# Mutating an antibody against Gloeobacter Glr2124

The target was the Glr2124 protein from Gloeobacter.

Target sequence: MGKHADGGAMSELREQLQQMVDEAQWPDLTIHALNGRVIMVSRALKLVEVGEALVGDDTARFTVWLERGMLYKPTEAEIHERNRTAHRYEALIVRPFVLVHDHGLESAVL

Starting antibody Fv, numbered sequentially along each chain: VH: EVQLVESGGGLVQPGGSLRLSCAASGFTSSRSYSHWVRQAPGKGLEWVAYISMATGSTSYADSVKGRFTISADTSKNTAYLQMNSLRAEDTAVYYCAREVGSIDNLGAFNYWGQGTLVTVSS VL: DIQMTQSPSSLSASVGDRVTITCRASQSFYNDLAWYQQKPGKAPKLLIYSTSNLQSGVPSRFSGSRSGTDFTLTISSLQPEDFATYYCQQDDLDTFTFGQGTKVEIK

Folding the sequences together gives this model.
Amino acid sequence: MGKHADGGAMSELREQLQQMVDEAQWPDLTIHALNGRVIMVSRALKLVEVGEALVGDDTARFTVWLERGMLYKPTEAEIHERNRTAHRYEALIVRPFVLVHDHGLESAVL
Amino acid sequence: EVQLVESGGGLVQPGGSLRLSCAASGFTSSRSYSHWVRQAPGKGLEWVAYISMATGSTSYADSVKGRFTISADTSKNTAYLQMNSLRAEDTAVYYCAREVGSIDNLGAFNYWGQGTLVTVSS
Amino acid sequence: DIQMTQSPSSLSASVGDRVTITCRASQSFYNDLAWYQQKPGKAPKLLIYSTSNLQSGVPSRFSGSRSGTDFTLTISSLQPEDFATYYCQQDDLDTFTFGQGTKVEIK
Repeated sequence: MGKHADGGAMSELREQLQQMVDEAQWPDLTIHALNGRVIMVSRALKLVEVGEALVGDDTARFTVWLERGMLYKPTEAEIHERNRTAHRYEALIVRPFVLVHDHGLESAVL
Repeated sequence: EVQLVESGGGLVQPGGSLRLSCAASGFTSSRSYSHWVRQAPGKGLEWVAYISMATGSTSYADSVKGRFTISADTSKNTAYLQMNSLRAEDTAVYYCAREVGSIDNLGAFNYWGQGTLVTVSS
Repeated sequence: DIQMTQSPSSLSASVGDRVTITCRASQSFYNDLAWYQQKPGKAPKLLIYSTSNLQSGVPSRFSGSRSGTDFTLTISSLQPEDFATYYCQQDDLDTFTFGQGTKVEIK
């Protein structure tokens, strides 16, 4: 059944994407980051908002976010540095990309 | 219980077309990716294509780009593979598979159907 | 274009043997390698995901590991039901590649 007919298609997509947001460990993300697949997302944006724009091919919104520094691809140096710190991450996979929030240090790493 | 059932295989001449279906039951997950994987007689596994059941995004193996189209009907929890311009080398058992897509299990095919045979022969 | 080289292509073993199968990527390694078991006339079955994590319901005699560019599937004590063909599989989130397979036969 199509989701666009009742005017709720973006709401349903956003709900589906929200269910796909999951905790992530940086080692699981490293290979995707080295392949240019990881997009770091400012905490001022919701992951699902960026995911929705990716699905909809909304290049205008992406350009604004990039120009404001709200989205970026980590450098190789940053990728390796992040392997040395125990930050908490959330990730949303919108293939072929992985959208990532950095929530800062994990308090009880062992 | 999750089940995947392929259908639509058969005998077709080179240059012909076939449409495969993969019906899923036991979950209505928007979190999954539907894949087609084929296996020529006596040969190994070859990935063919995927579609996101959540977003509709797709990807194809180079060997089938431009000839095969994957699609989905999420209301029926069913994925389809439209195969055009078929060649003898497309002869294989076609499996559908589902990837759940969690971060720690990404890229792994958790559920598989029984397969449907496609034979491309004059 | 990721190439997977799986070895050996076949091996013969007895019940109780330790069996080792290796998969090597053509270049630098990625941490999302999976292993599958396939018996004749059946669909593949997922054994190991993300290099070393055992899928639910898979016996603990199966294990996966990595050393440099080599990924290894190990069966610590081969059982009669383990005679099958084994495949490794890797991806870059966009496309997916299987190894050529390793057939494990009864000696």

All structures and binding outcomes described here were predicted by computation rather than measured.

## Round 1: light-chain F29→I/L93→G

The light-chain pair F29→I/L93→G was predicted to boost binding. In CDR-L1, F29 had made no steady contact, whereas I29 formed a backbone hydrogen bond to target N35. In CDR-L3, G93 gave up the leucine's packing against target H32 and R37 but kept the backbone hydrogen bond to target R95. Heavy-chain T55 also reached target L13. Neither mutation could be credited alone, and both entered the working design.

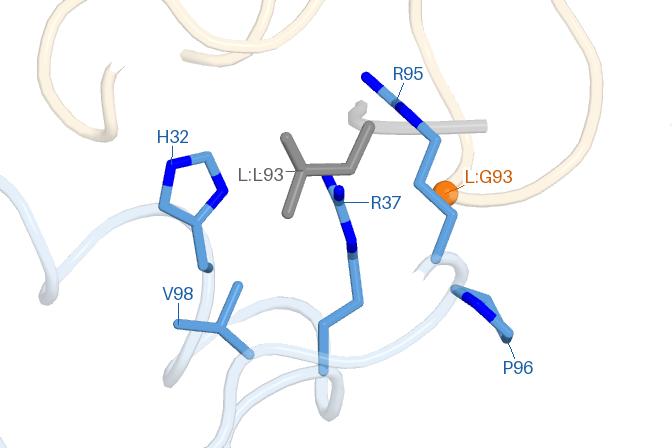
Light-chain L93→G near target H32, R37, R95, P96 and V98, with the old side chain in gray, the new in orange and target residues in blue. In every panel, a dashed line is a polar contact in that particular model; some don't hold up in repeat predictions, and the text doesn't count them.

## Round 2: light-chain D91→E

Lengthening this CDR-L3 acid with D91→E brought a predicted gain. Aspartate and glutamate both formed salt bridges with the target's loop residues R37 and R95, and a backbone hydrogen bond from heavy-chain I103 to target H32 was lost. The contacts alone did not explain the gain, though the extra methylene may have let the carboxylate meet the arginines more comfortably. E91 was kept.

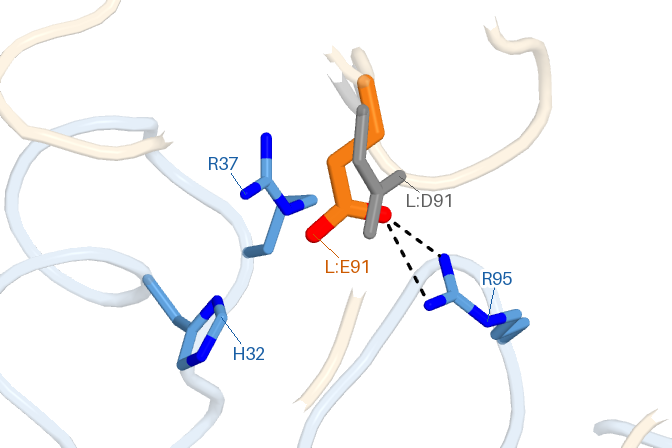
Light-chain D91→E beside target H32, R37 and R95.

## Round 3: heavy-chain S57→P

With S57→P in CDR-H2, predicted binding was essentially unchanged. The serine had only grazed target V55, and the proline ring packed against it. Nearby, heavy-chain T55 traded target V55 for L17, and heavy-chain A54 lost target M20. The new nonpolar contacts seemed merely to replace old ones, and the working design retained S57.

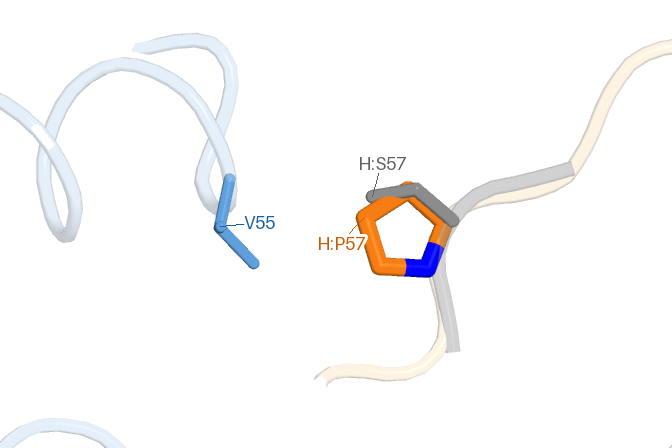
Heavy-chain S57→P next to target V55.

## Round 4: heavy-chain S102→I/light-chain I29→L

Together, heavy-chain S102→I and light-chain I29→L were predicted to diminish binding sharply. The larger residue at CDR-H3 position 102 found little to pack against, brushing target D22 and I93 where serine had brushed I93. Light-chain L29 lost the backbone hydrogen bond to target N35.

Heavy-chain R31 and I103 gained hydrogen bonds, but heavy-chain Y33 came away from target I93 and light-chain F96 from target R95. This round could not apportion the loss, and both mutations were dropped.

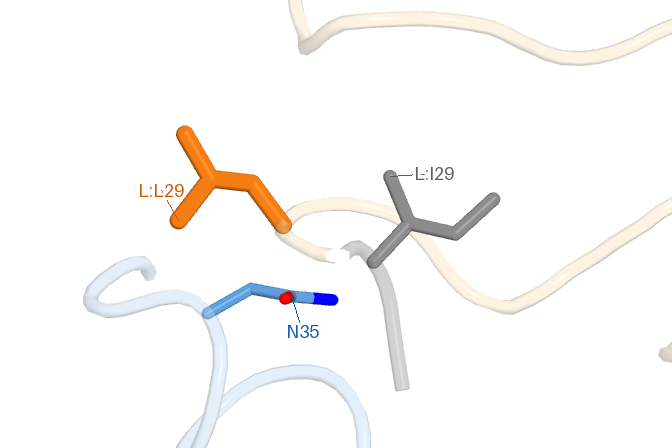
Light-chain I29→L beside target N35.

## Round 5: light-chain Y30→S

A large predicted loss followed Y30→S in CDR-L1. The tyrosine had packed against L34 in a target helix, while the serine made a backbone hydrogen bond to target N35 instead. Among other shifts, light-chain G93 lost its hydrogen bond to target R95, and heavy-chain D104 left target D28. Serine was probably too small to cover the leucine and steady this side of the interface, so Y30 stayed.

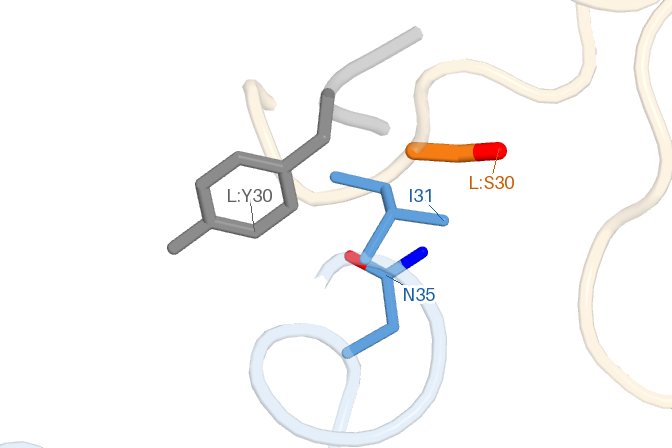
Light-chain Y30→S near target I31 and N35, with the old binder laid onto the new pose.

## Round 6: heavy-chain E99→H

The CDR-H3 mutation E99→H was predicted to diminish binding greatly. E99 had formed a salt bridge with target R95, which a mostly neutral histidine could not reproduce. The mutant could not be placed reliably on the target, so its contacts were unknown and the missing charge was only a likely cause. The working design kept E99.

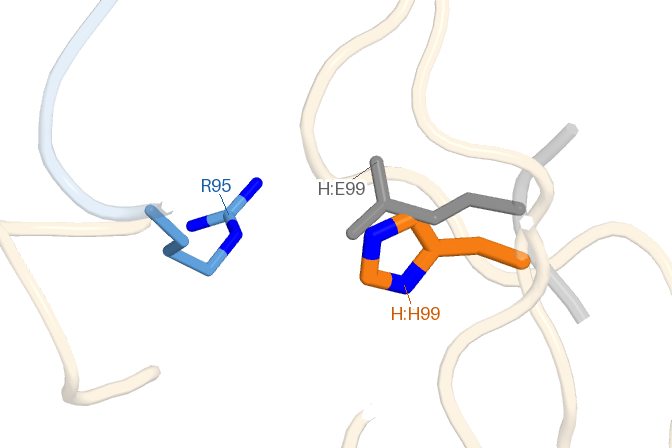
Heavy-chain E99→H with target R95.

## Round 7: heavy-chain E99→Y

At the same position, E99→Y also gave a large predicted loss and was discarded. Tyrosine can hydrogen-bond to an arginine or stack against it, but it lacks the charge that had paired glutamate with target R95. Again the modelled complex was too uncertain for new contacts to be read.

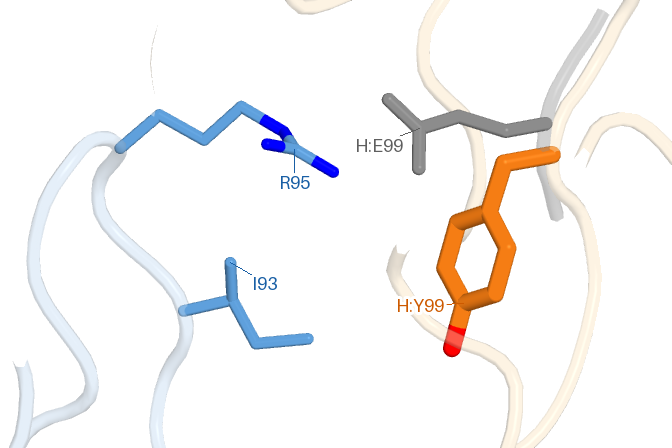
Heavy-chain E99→Y with target I93 and R95.

## Round 8: heavy-chain A54→G

Removing a methyl group from CDR-H2 with A54→G was predicted to boost binding. The alanine had packed against target M20, whereas glycine only skimmed target Q16 and M20. Heavy-chain T55 took up packing on M20, and heavy-chain R31 gained hydrogen bonds to the backbone of target M20 and V21, although heavy-chain Y33 lost target I93.

The smaller, more flexible residue may have let its neighbors settle against the end of this target helix. G54 joined the working design.

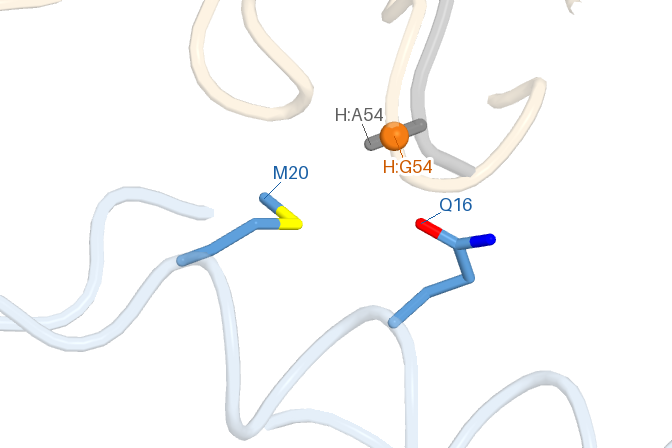
Heavy-chain A54→G near target Q16 and M20.

## Round 9: heavy-chain I103→G

For I103→G in CDR-H3, the result was a steep predicted loss. The isoleucine had nestled among target A24, D28, L29, H32, I93 and V98, a largely nonpolar pocket between helix and strands. Glycine retained only a faint touch on D28, presumably leaving the pocket empty.

Heavy-chain D104 also ended up near the like charge of target D28, and heavy-chain R31 exchanged its bonds to the backbone of target M20 and V21 for one to Q19. I103 was retained.

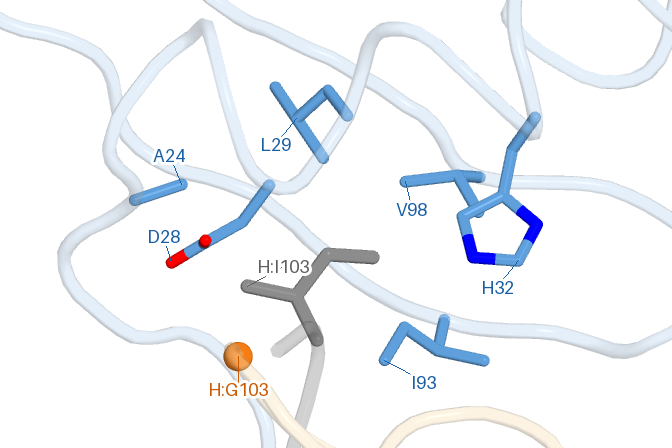
Heavy-chain I103→G among target A24, D28, L29, H32, I93 and V98.

## Round 10: light-chain G93→D/D94→Y

The CDR-L3 pair G93→D/D94→Y was predicted to diminish binding. Both new side chains packed against target P96, which D94 had scarcely reached, but position 93 lost its backbone hydrogen bond to target R95. Heavy-chain Y33 lost its hydrogen bond to that arginine's backbone, and heavy-chain L106 stopped packing against it.

Contact with the proline apparently did not repay the looser hold on R95. The mutations were not tested separately, and neither was kept.

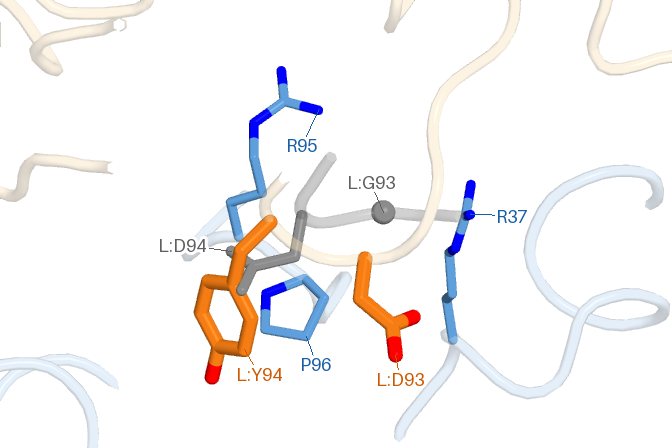
Light-chain G93→D/D94→Y near target R37, R95 and P96.

## Round 11: heavy-chain R31→Y

In CDR-H1, R31→Y produced a predicted loss. The arginine had hydrogen-bonded to the backbone of target M20 and V21, packed against M20 and D22, and formed a salt bridge with D22. Tyrosine kept the M20 packing and added packing and a hydrogen bond to target Q19. A neutral ring was probably a poor substitute for a cation that could serve both backbone carbonyls and an acid, and R31 stayed.

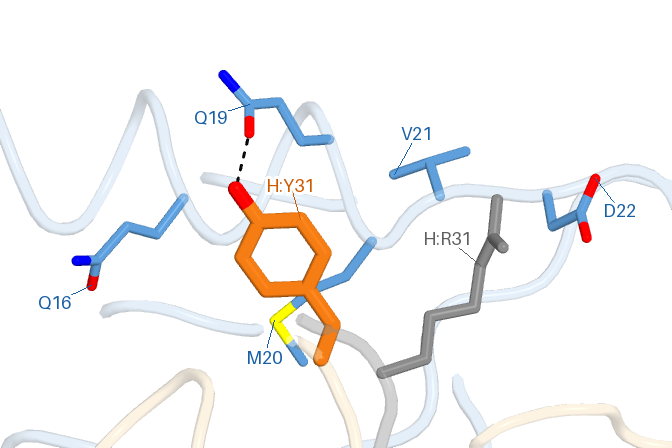
Heavy-chain R31→Y beside target Q16, Q19, M20, V21 and D22.

## Round 12: light-chain I29→L

On its own, I29→L was predicted to diminish binding and was set aside. As in round 4, the backbone hydrogen bond to target N35 faded to a glancing contact. Light-chain Y30 gained packing on N35, while heavy-chain Y33 lost its bond to the backbone of target R95.

Since neither phenylalanine nor leucine at position 29 had made the N35 bond, isoleucine's β-branched shape may have positioned CDR-L1 for it. The larger loss in round 4 hinted at a further cost from heavy-chain S102→I, though the working design had changed in between.

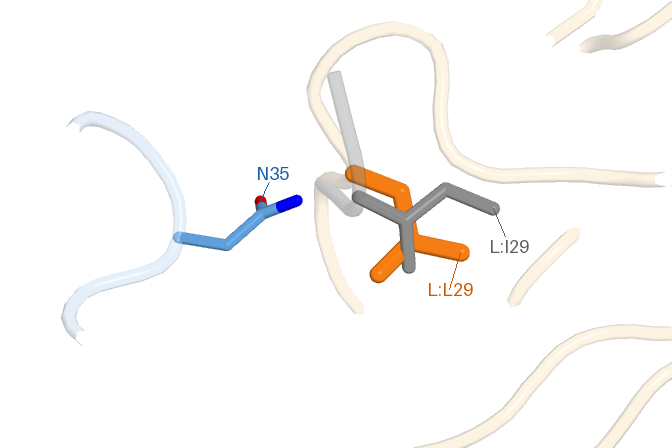
Light-chain I29→L next to target N35.

## Round 13: heavy-chain Y33→E/Y50→R

A predicted loss came from Y33→E/Y50→R, in CDR-H1 and CDR-H2. Both tyrosines had packed against target R95, and Y33 had also hydrogen-bonded to its backbone. The replacements still packed there, and E33 swapped the hydrogen bond for a salt bridge, but R50 brought a positive charge close to the target arginine. Light-chain F96 lost its R95 contact too.

Repulsion, the removal of the rings, or both may have outweighed the new salt bridge. The working design kept its tyrosines.

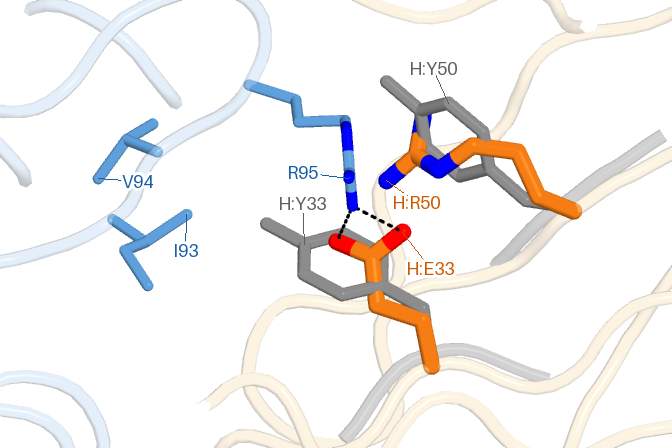
Heavy-chain Y33→E/Y50→R near target I93, V94 and R95.

## Round 14: heavy-chain L106→D

Placing an acid in CDR-H3 with L106→D was predicted to diminish binding severely. The leucine had packed against target H32, I93 and R95. Aspartate kept H32 and formed a salt bridge with R95, but lost I93, while heavy-chain R31 and Y33 lost their hydrogen bonds to the target backbone.

Target R95 already had heavy-chain E99 and light-chain E91 as partners, so another carboxylate probably offered little to offset the cost of burying it in place of a nonpolar group. L106 remained.

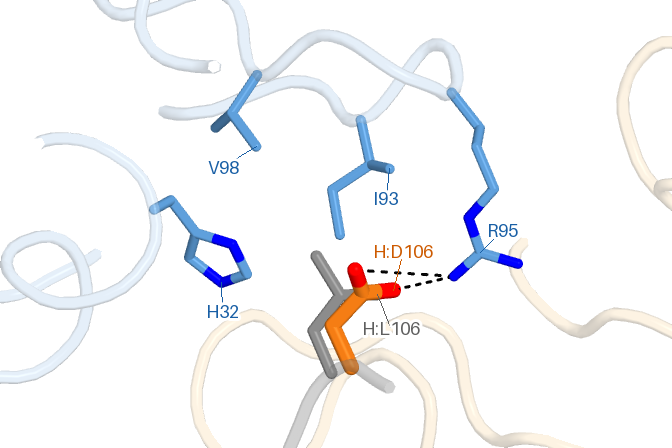
Heavy-chain L106→D among target H32, I93, R95 and V98.

## Round 15: light-chain F96→Y

Adding a hydroxyl in CDR-L3 with F96→Y led to a large predicted loss. Phenylalanine had packed against target R95, and tyrosine hydrogen-bonded to it instead. Meanwhile heavy-chain Y33 and light-chain G93 lost their hydrogen bonds to that residue, and light-chain D32 came off target I31. The hydroxyl may have disturbed an already close fit around the arginine, and the mutation was not carried forward.

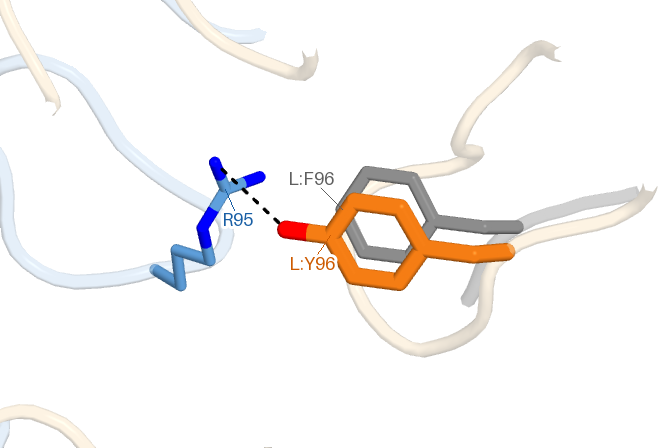
Light-chain F96→Y beside target R95.

## Round 16: light-chain Y30→H

The CDR-L1 mutation Y30→H left predicted binding about level. Histidine preserved the tyrosine's packing on target L34, and added a hydrogen bond to its backbone and packing on target N35. Set beside the serine of round 5, this suggested that a ring large enough to reach L34 mattered more than extra polar contacts. With no clear gain, Y30 stayed.

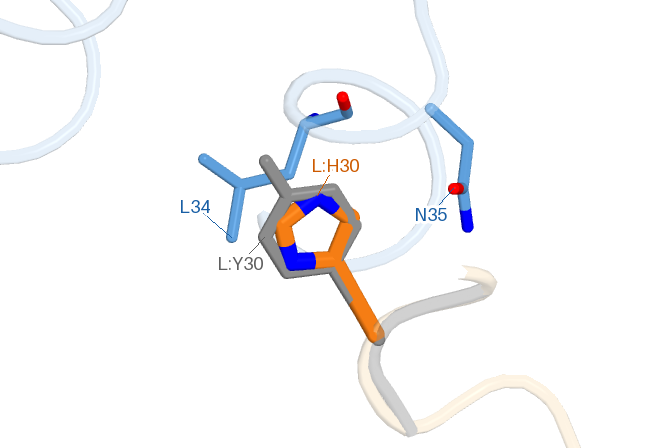
Light-chain Y30→H next to target L34 and N35.

## Round 17: heavy-chain E99→W

E99→W in CDR-H3 was predicted to diminish binding heavily and was dropped. Tryptophan gave up the salt bridge with target R95 for a marginal contact with target I93, and heavy-chain R31 lost its bonds to the backbone of target M20 and V21. Histidine, tyrosine and tryptophan had all removed the charge and added a ring, so lost attraction, crowding or both could account for their results.

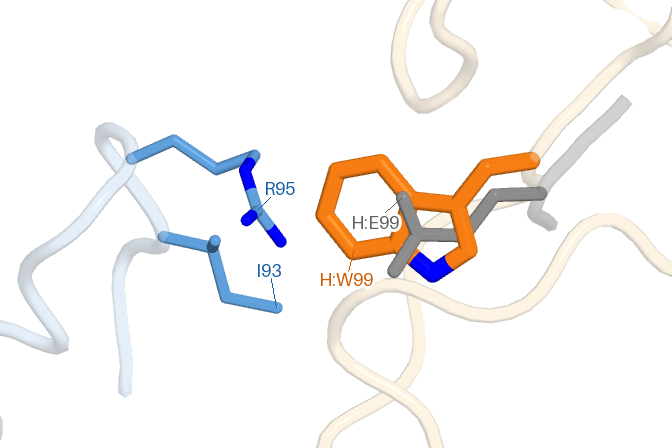
Heavy-chain E99→W near target I93 and R95.

## The final design

The best design was the working design reached in round 8, carrying light-chain F29→I/D91→E/L93→G and heavy-chain A54→G. It showed a large predicted gain over the starting antibody, and its interface was modelled with confidence.

Final sequence: VH: EVQLVESGGGLVQPGGSLRLSCAASGFTSSRSYSHWVRQAPGKGLEWVAYISMGTGSTSYADSVKGRFTISADTSKNTAYLQMNSLRAEDTAVYYCAREVGSIDNLGAFNYWGQGTLVTVSS VL: DIQMTQSPSSLSASVGDRVTITCRASQSIYNDLAWYQQKPGKAPKLLIYSTSNLQSGVPSRFSGSRSGTDFTLTISSLQPEDFATYYCQQEDGDTFTFGQGTKVEIK

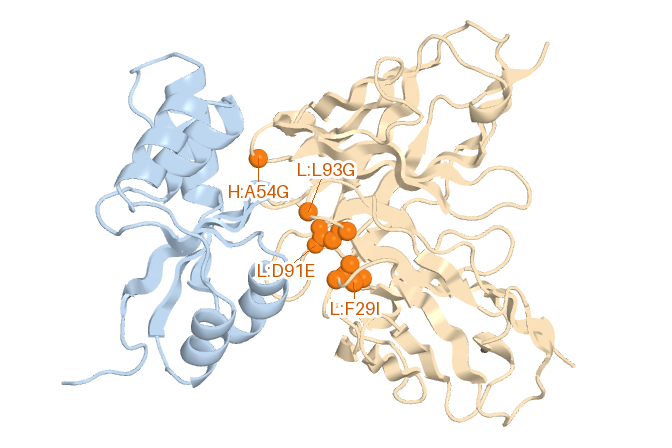
The whole final complex, with the target in pale blue, the binder in pale orange and the side chains that differ from the start as orange spheres.

## What the predictions favored against Glr2124

The interface centered on target R95. The predictions favored glutamates at heavy-chain 99 and light-chain 91, the latter also reaching target R37, and aromatic packing from heavy-chain Y33 and Y50 and light-chain F96. Next to this, the surface around target H32 and I93 called for aliphatic side chains at heavy-chain 103 and 106.

Around the edges, the predictions favored arginine at heavy-chain 31 for target D22 and the nearby backbone, isoleucine at light-chain 29 for the backbone bond to target N35, and tyrosine or histidine at light-chain 30 for target L34. Glycine suited heavy-chain 54, and light-chain G93 preserved a backbone bond to target R95, though its own benefit was never isolated.

The changes to avoid were putting a ring in place of heavy-chain E99, stripping the side chain from heavy-chain I103, shrinking light-chain Y30 to serine, and trading nonpolar packing around target R95 for more polar contacts. Even a new salt bridge or hydrogen bond to that arginine came with a predicted loss when the existing contacts gave way.